The starting design was a 94-residue helical minibinder that sat across the strands and a helical face of its target, a BON domain-containing protein from Micromonospora.

Target sequence: MIPPWPPPDENPGPFESSPTPPTDDEIRIAAGVARRLDGNQLTRRQRITVEVQNRVVILDGTVDTPDVRLTAGELAWGMPGVADVCNALRVANRQRPRR

Starting binder sequence: SRRERFRRELRRIFRALRRVRERIEREGGASREERRESQRLHDEFARAVRRFARENPELSAREIAAIVYAVDEEELGDLPGNYRSATYAALVLR

A model of the two together, with the target as the first chain:
Amino acid sequence: MIPPWPPPDENPGPFESSPTPPTDDEIRIAAGVARRLDGNQLTRRQRITVEVQNRVVILDGTVDTPDVRLTAGELAWGMPGVADVCNALRVANRQRPRR
Amino acid sequence: SRRERFRRELRRIFRALRRVRERIEREGGASREERRESQRLHDEFARAVRRFARENPELSAREIAAIVYAVDEEELGDLPGNYRSATYAALVLR
């Protein structure tokens, strides 16, 4: 799925999602971001993957609208201890309003 | 060359990200303006990666990510909160 990269001599390759056990800070940040996404009406039913390493949050997935993408990024930034947010969320190109 | 132009573009983006990260660290948090600036730089990165891939269809995503990783290490490797720029590049190219 994710292609492997050539690893650096000192560091594992970026292919590995969790080459070492997460730190307490990483666990706290990931759980907090997940809770925020689950508690927000725009983001709670979206398939958003949260990855945290070294206080950088990566958001991945496909969401329904640009407002969802923006809101997810804002919720991640609001979590204490976050140094950066890489918002890789894609917006689905079909716009099927509600029901 | 296309590769050298790409590397210069990446260096420019990563240096700007370093400046944003240094401001956030001094301030103890990211202002709305800094969050927007970070997002613009990540979007600029994504556009650069997609352009380079289109210009070099013989290169795999892995090969492009390796170039990204080398520049990331060069420009950002000493910062806390190691950027996952190569992972992000792979997600962009999916």
């Amino acid at each position: 799925m994710i292609p492997p990269w050539p690893p650096p001599d000192e560091n594992p390759g970026p292919f590995e999602s969790s080459p070492t056990p997460p730190t307490d800070d990483e666990i706290r940040i990931a759980a907090g971001v997940a809770r925020r996404l689950d508690g927000n009406q725009l983001t709670r039913r979206q398939r958003i993957t949260v990855e945290v390493q070294n206080r950088v949050v990566i958001l991945d997935g496909t969401v329904d609208t640009p407002d969802v993408r923006l809101t997810a990024g804002e919720l991640a930034w609001g979590m204490p201890g976050v140094a950066d947010v890489c918002n890789a969320l894609r917006v689905a190109n079909r716009q099927r309003p509600r029901r | 060359s296309r590769r050298e132009r790409f590397r210069r573009e990446l260096r420019r983006i990563f240096r700007a990200l370093r400046r944003v990260r240094e401001r956030i660290e001094r301030e103890g948090g990211a202002s709305r303006e800094e969050r927007r600036e970070s997002q613009r730089l990540h979007d600029e990165f994504a556009r650069a990666v997609r352009r380079f891939a289109r210009e070099n269809p013989e290169l795999s995503a892995r090969e492009i990510a390796a170039i990204v990783y080398a520049v990331d290490e060069e420009e950002l490797g000493d910062l806390p909160g190691n950027y996952r720029s190569a992972t992000y590049a792979a997600l962009v190219l999916r």

All structures and outcomes described here were predicted by computation, and none was measured. The binder's Ile24, Ala30, Arg35 and Ser38 gathered around target Trp77, while Ser38 and His42 hydrogen-bonded to target Asp84. Binder Glu25, Asp43 and Arg94 formed salt bridges with target Arg55, Arg69 and Asp60, respectively. Each step was compared with the parent sequence, the best design up to that point.

The first step changed glutamate 25 to aspartate, arginine 35 to phenylalanine and tyrosine 69 to glutamine, and the design ranked far lower. It could not be placed reliably on the target, so its contacts were unknown. Shortening the partner of target Arg55 or altering a neighbour of target Trp77 may have contributed.

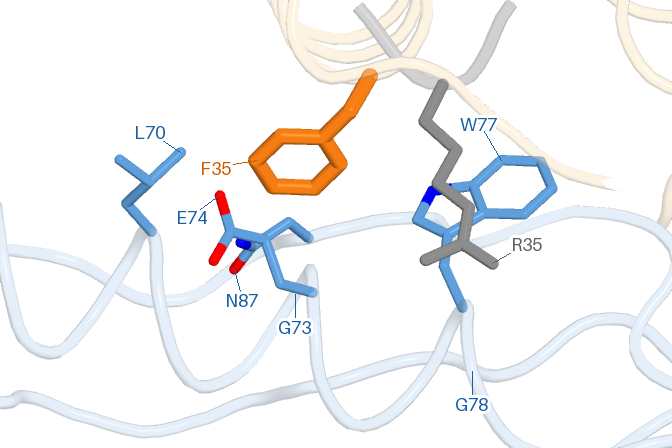
Arginine 35 to phenylalanine near target Glu74 and Trp77, with the old side chain gray, the new one orange and target residues blue. Each close-up shows one of several predicted models, with close polar atoms joined by dashes; the description keeps to bonds found in a majority of the models.

Changing tyrosine 69 to glutamate, arginine 84 to glutamine and threonine 87 to tryptophan made predicted binding stronger. In the binder's fourth helix, threonine had only grazed the target, whereas the broad tryptophan ring lay against target Glu51, Gln53 and Ile58. Binder Gln84 stayed against target Gln53 without arginine's hydrogen bond, and position 69 made no lasting contact before or after. The binder shifted, bringing its Gln39 into a hydrogen bond with the backbone of target Asn87. All three substitutions entered the parent sequence, with none separately credited.

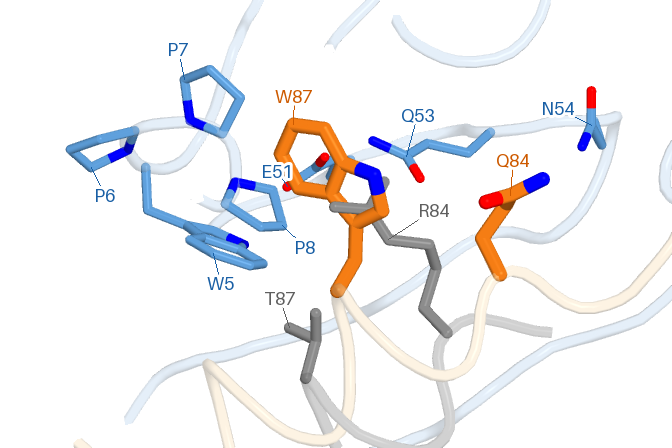
Arginine 84 to glutamine and threonine 87 to tryptophan, with target Trp5, Glu51, Gln53 and Asn54.

Serine 38 to alanine, in the second helix, was predicted to be harmful. Alanine touched target Trp77 but had no hydroxyl to offer target Asp84, and the shifted binder also lost its bond to target Asn87. These polar contacts apparently mattered more than the added packing.

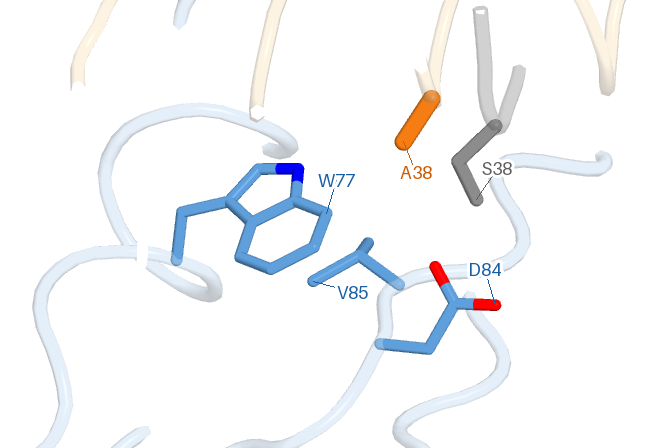
Serine 38 to alanine beside target Trp77, Asp84 and Val85.

With alanine 46 to arginine, computed binding went down. This second-helix position, previously without a stable contact, now reached target Ala88. It also brought a positive charge close to target Arg69, and repulsion probably outweighed the gain.

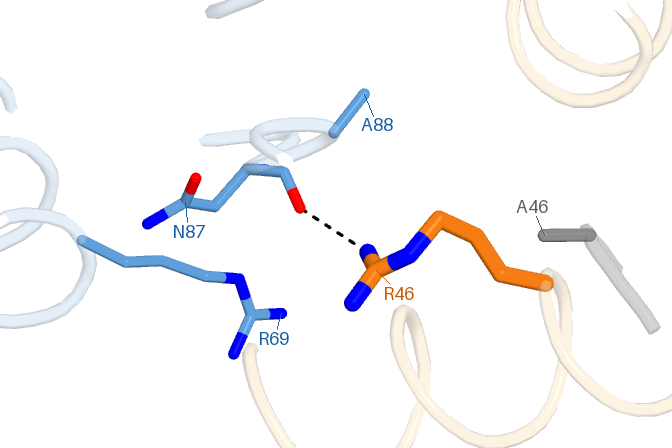
Alanine 46 to arginine near target Arg69, Asn87 and Ala88.

Asparagine 82 to methionine, in a binder loop, ranked lower. Asparagine had brushed target Gln53 and Asn54, while methionine found no steady partner. Such faint contacts offered little explanation.

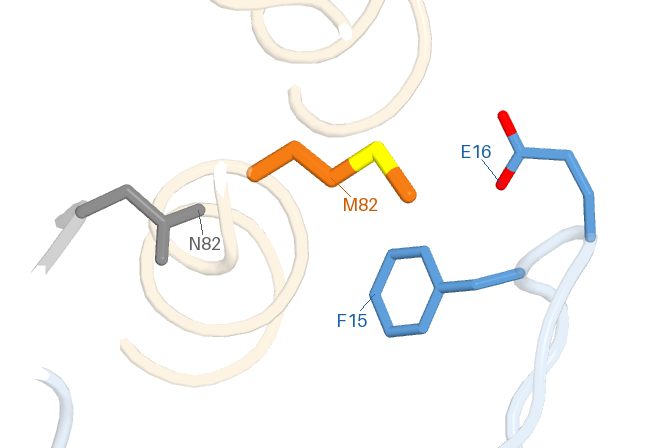
Asparagine 82 to methionine near target Phe15 and Glu16, with the old binder overlaid on the new pose.

The next step combined glutamine 39 to tryptophan, asparagine 82 to glutamine and alanine 90 to threonine, and predicted binding was weaker. Binder Trp39 rested on target Leu70, giving up the bond to target Asn87, and the salt bridge to target Arg69 disappeared as the binder moved. Those losses were plausible causes, since the other two positions hardly engaged the target.

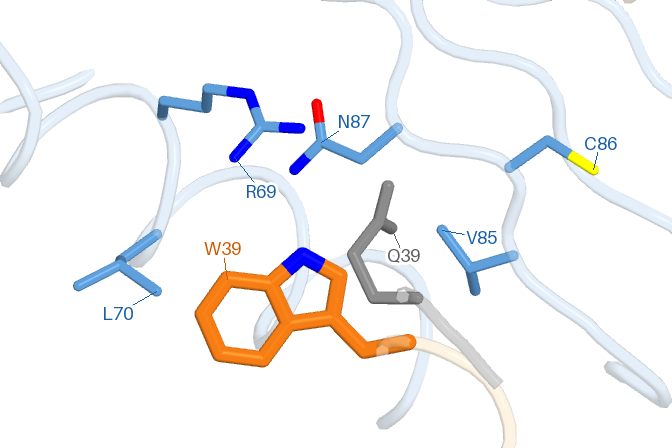
Glutamine 39 to tryptophan beside target Arg69, Leu70 and Asn87.

Glycine 81 to proline, glutamine 84 to arginine and tryptophan 87 to threonine together ranked lower. The restored arginine made a salt bridge with target Glu51 and a hydrogen bond with target Gln53, but threonine surrendered nearly all of tryptophan's packing. This suggested that covering the strands was valuable, although the step did not isolate it.

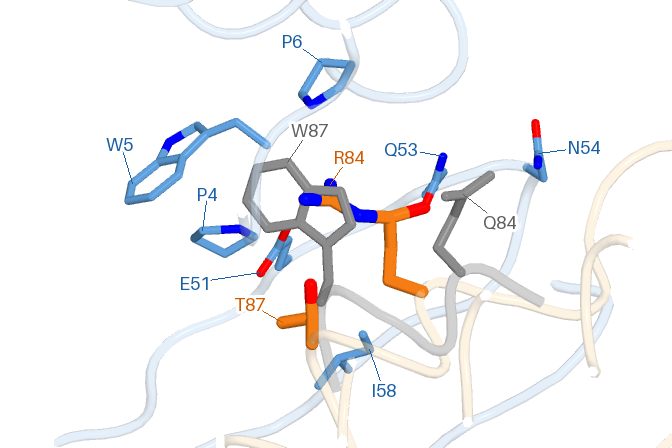
Glutamine 84 to arginine and tryptophan 87 to threonine, with target Glu51, Gln53 and Ile58.

Histidine 42 to arginine was predicted to be very harmful, and no dependable binding pose emerged. From the second helix, histidine had hydrogen-bonded to target Asp84 and the backbone of target Val85 while resting on target Cys86. Arginine's charge might seem to suit an aspartate, but its long side chain probably could not reproduce the compact ring's fit.

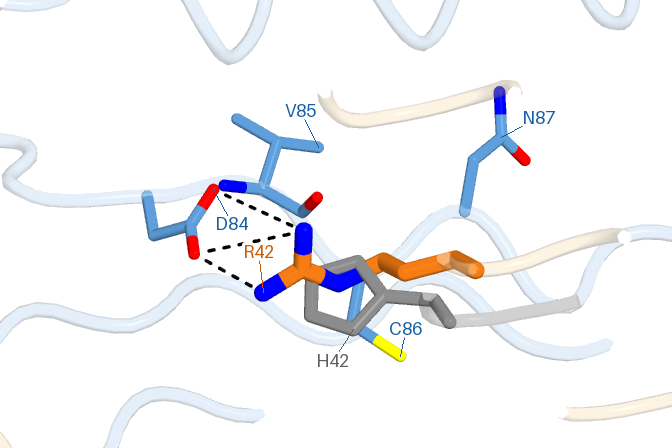
Histidine 42 to arginine beside target Asp84, Val85 and Cys86.

When glycine 81 to proline was tried alone, computed binding went up sharply. Glycine had only skimmed target Asn54 and Val56, whereas the backbone at proline hydrogen-bonded to Asn54. Binder Arg21 gained a bond to the backbone of target Asn54 and contact with target Ala83, and the backbone of binder Gln84 bonded to target Gln53. Proline restricts backbone motion and may have held the loop in a suitable shape. The substitution joined the parent sequence, showing that a useful change can be hidden in an unfavourable combination.

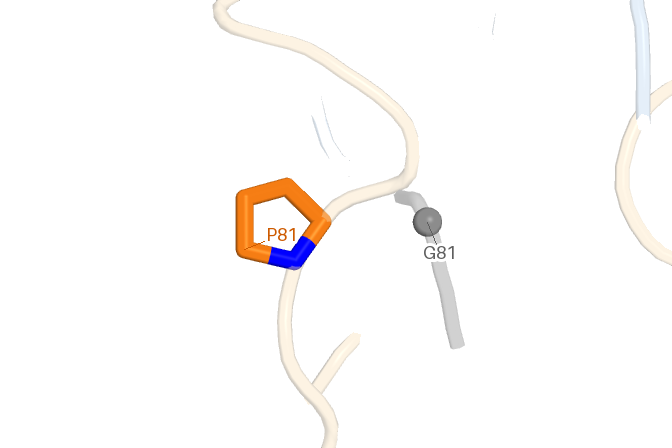
Glycine 81 to proline, with the old binder overlaid on the new pose.

Changing glutamine 39 to leucine, arginine 62 to glutamate and proline 81 to histidine made predicted binding much weaker. Leucine still touched target Asn87 but could not hydrogen-bond through its side chain. Glutamate, in the third helix, let go of target Pro14 and Phe15, and histidine met target Ala83 without keeping the bond to target Asn54. The salt bridge to target Arg55 also vanished, leaving several possible causes.

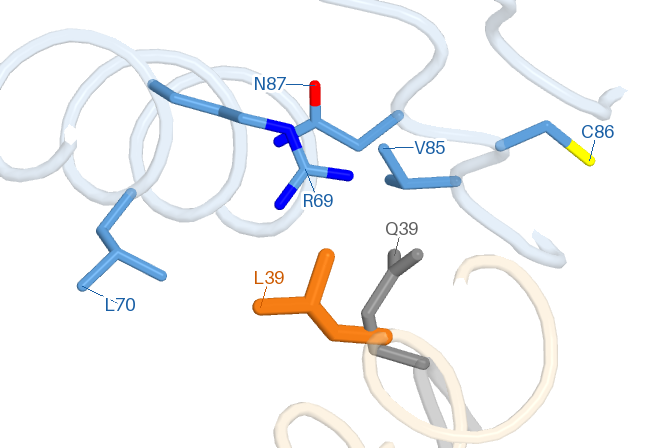
Glutamine 39 to leucine near target Arg69, Leu70 and Asn87.

A step with arginine 62 to tyrosine, asparagine 82 to leucine and tyrosine 83 to serine ranked far lower. Binder Tyr62 lay against target Gly13 and Pro14 but missed Phe15, and binder Leu82 had no lasting contact. Serine offered a hydrogen bond to target Gln53, perhaps a poor exchange for a ring that had covered both that residue and target Val56.

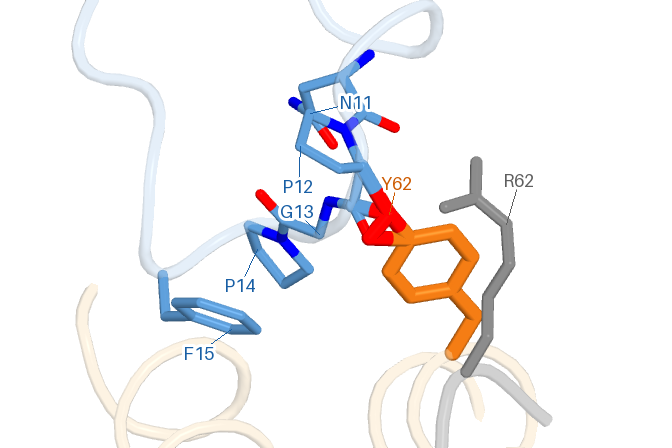
Arginine 62 to tyrosine beside target Gly13, Pro14 and Phe15.

Alanine 89 to isoleucine sent computed binding far down. Neither side chain made steady contact with the target, yet the pose shifted and binder Arg21 lost target Asn54 and Ala83. The extra bulk in the fourth helix may have disturbed the binder's own packing.

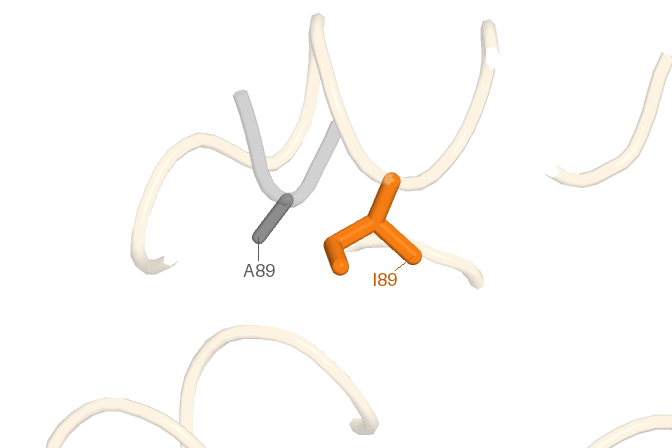
Alanine 89 to isoleucine in the binder.

Asparagine 82 to methionine, now tried beside binder Pro81, ranked lower again. A backbone hydrogen bond to target Asn54 replaced glancing contacts, while binder Ile24 slipped off target Trp77. The two methionine variants shared no clear explanation in their contacts.

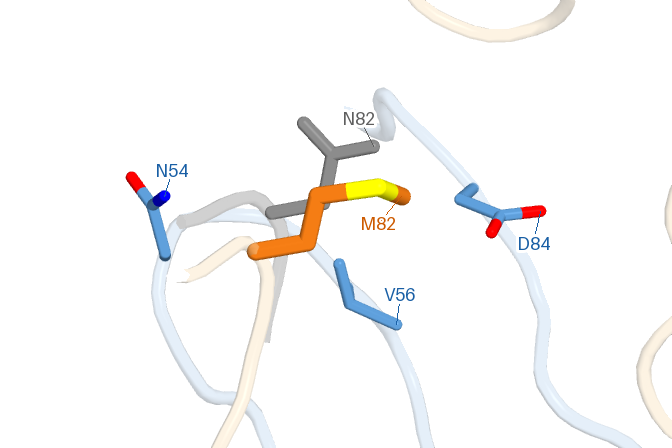
Asparagine 82 to methionine near target Asn54, Val56 and Asp84.

Predicted binding was far weaker after alanine 30 to phenylalanine, and the binder's placement became uncertain. The small loop residue had fitted against target Trp77, where there may have been no room for another ring.

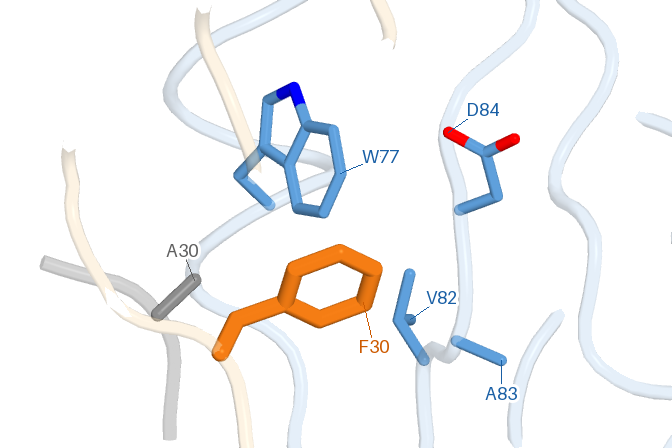
Alanine 30 to phenylalanine beside target Trp77, Val82 and Ala83.

Leucine 17 to asparagine was predicted to be harmful. Both residues only grazed target Asp84, but elsewhere binder Arg94 lost its salt bridge to target Asp60. Asparagine is more polar and less suited to helices, so it may have acted indirectly by unsettling the first helix.

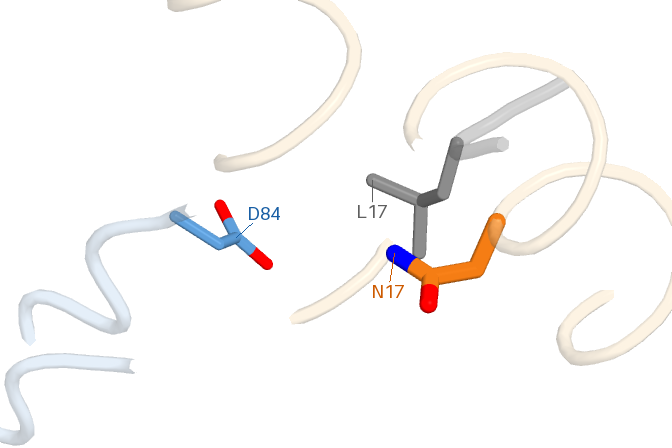
Leucine 17 to asparagine near target Asp84.

Together, arginine 35 to lysine, alanine 90 to leucine and arginine 94 to glutamate were predicted to be harmless, ranking about level with the parent sequence. Lysine stayed against target Trp77 and added a salt bridge to target Glu74, while contact with target Phe15 and the bridges to target Asp60 and Arg69 disappeared. Gains and losses seemed to cancel, and the substitutions were not kept.

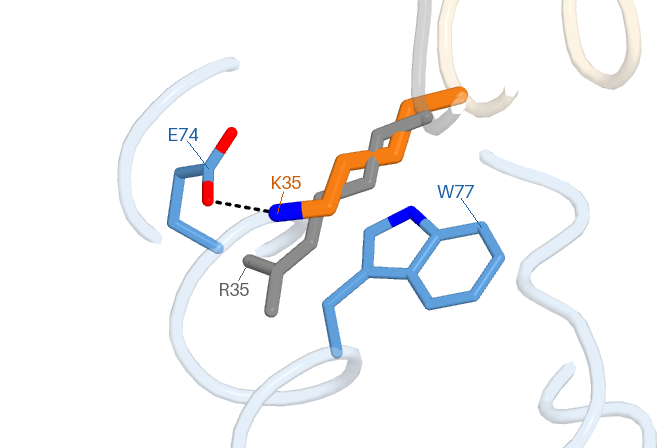
Arginine 35 to lysine beside target Glu74 and Trp77.

With histidine 42 to tyrosine, alanine 61 to histidine and alanine 90 to leucine, computed binding went down steeply. Tyrosine preserved the bond to target Asp84 and leucine still met target Phe15, though binder His61 found no stable partner. The pose shifted, costing the binder's loop its contact with target Val56 and a backbone bond to target Gln53. Accommodating larger residues may have loosened another part of the interface.

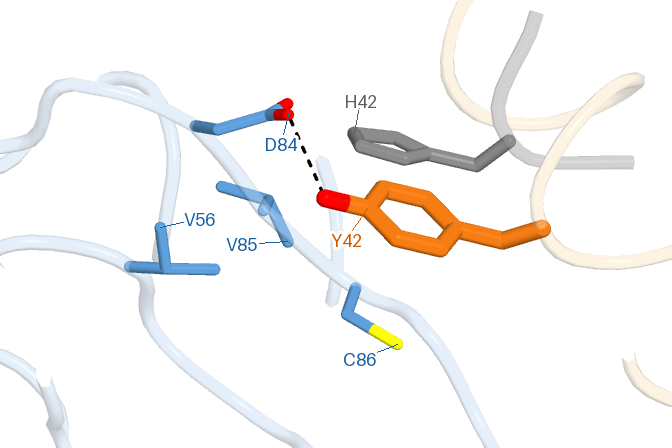
Histidine 42 to tyrosine near target Val56, Asp84, Val85 and Cys86.

Arginine 21 to lysine, arginine 62 to lysine and glutamine 84 to valine together ranked far lower. Binder Lys21 left target Asn54 and Ala83 for a salt bridge with target Asp84, and binder Lys62 lost target Pro14 and Phe15. Valine touched target Gln53, Val56 and Ile58, but the loop's backbone hydrogen bonds and the packing of binder Tyr83 were gone. Conserving charge had not conserved the contacts.

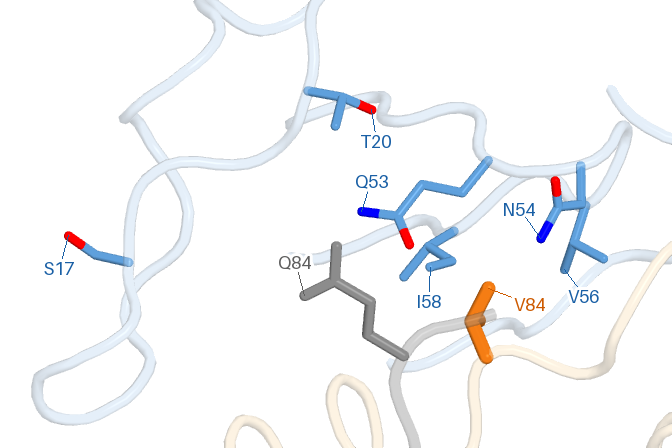
Glutamine 84 to valine beside target Gln53, Val56 and Ile58.

The best design overall carried tyrosine 69 to glutamate, glycine 81 to proline, arginine 84 to glutamine and threonine 87 to tryptophan. It ranked far higher than the start, and its interface was predicted with confidence.

Final binder sequence: SRRERFRRELRRIFRALRRVRERIEREGGASREERRESQRLHDEFARAVRRFARENPELSAREIAAIVEAVDEEELGDLPPNYQSAWYAALVLR

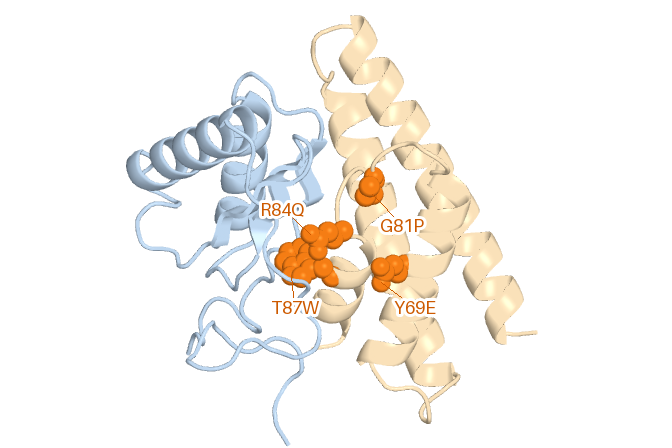
The final complex, with the target pale blue, the binder pale orange and side chains that differ from the start as orange spheres.

Against this target, the predictions favoured a binder loop with Pro81, Tyr83 and Gln84, supplying backbone hydrogen bonds and packing around target Gln53, Asn54 and Val56, followed by a large aromatic residue at binder position 87 over target Glu51 and Ile58. In the second helix, they favoured polar Ser38, Gln39 and His42 facing target Asp84 through Asn87. Target Trp77 was best served by a small residue at binder position 30, alongside Ile24 and a long basic side chain at 35. The favoured binder also kept Arg21, Arg62 and the salt bridges of Glu25, Asp43 and Arg94, although the last two were lost without net cost in one combination. The predictions argued against bulk at binder positions 30 and 89, arginine at 42, methionine at 82, asparagine at 17, positive charge beside target Arg69, and trading established hydrogen bonds for hydrophobic contact.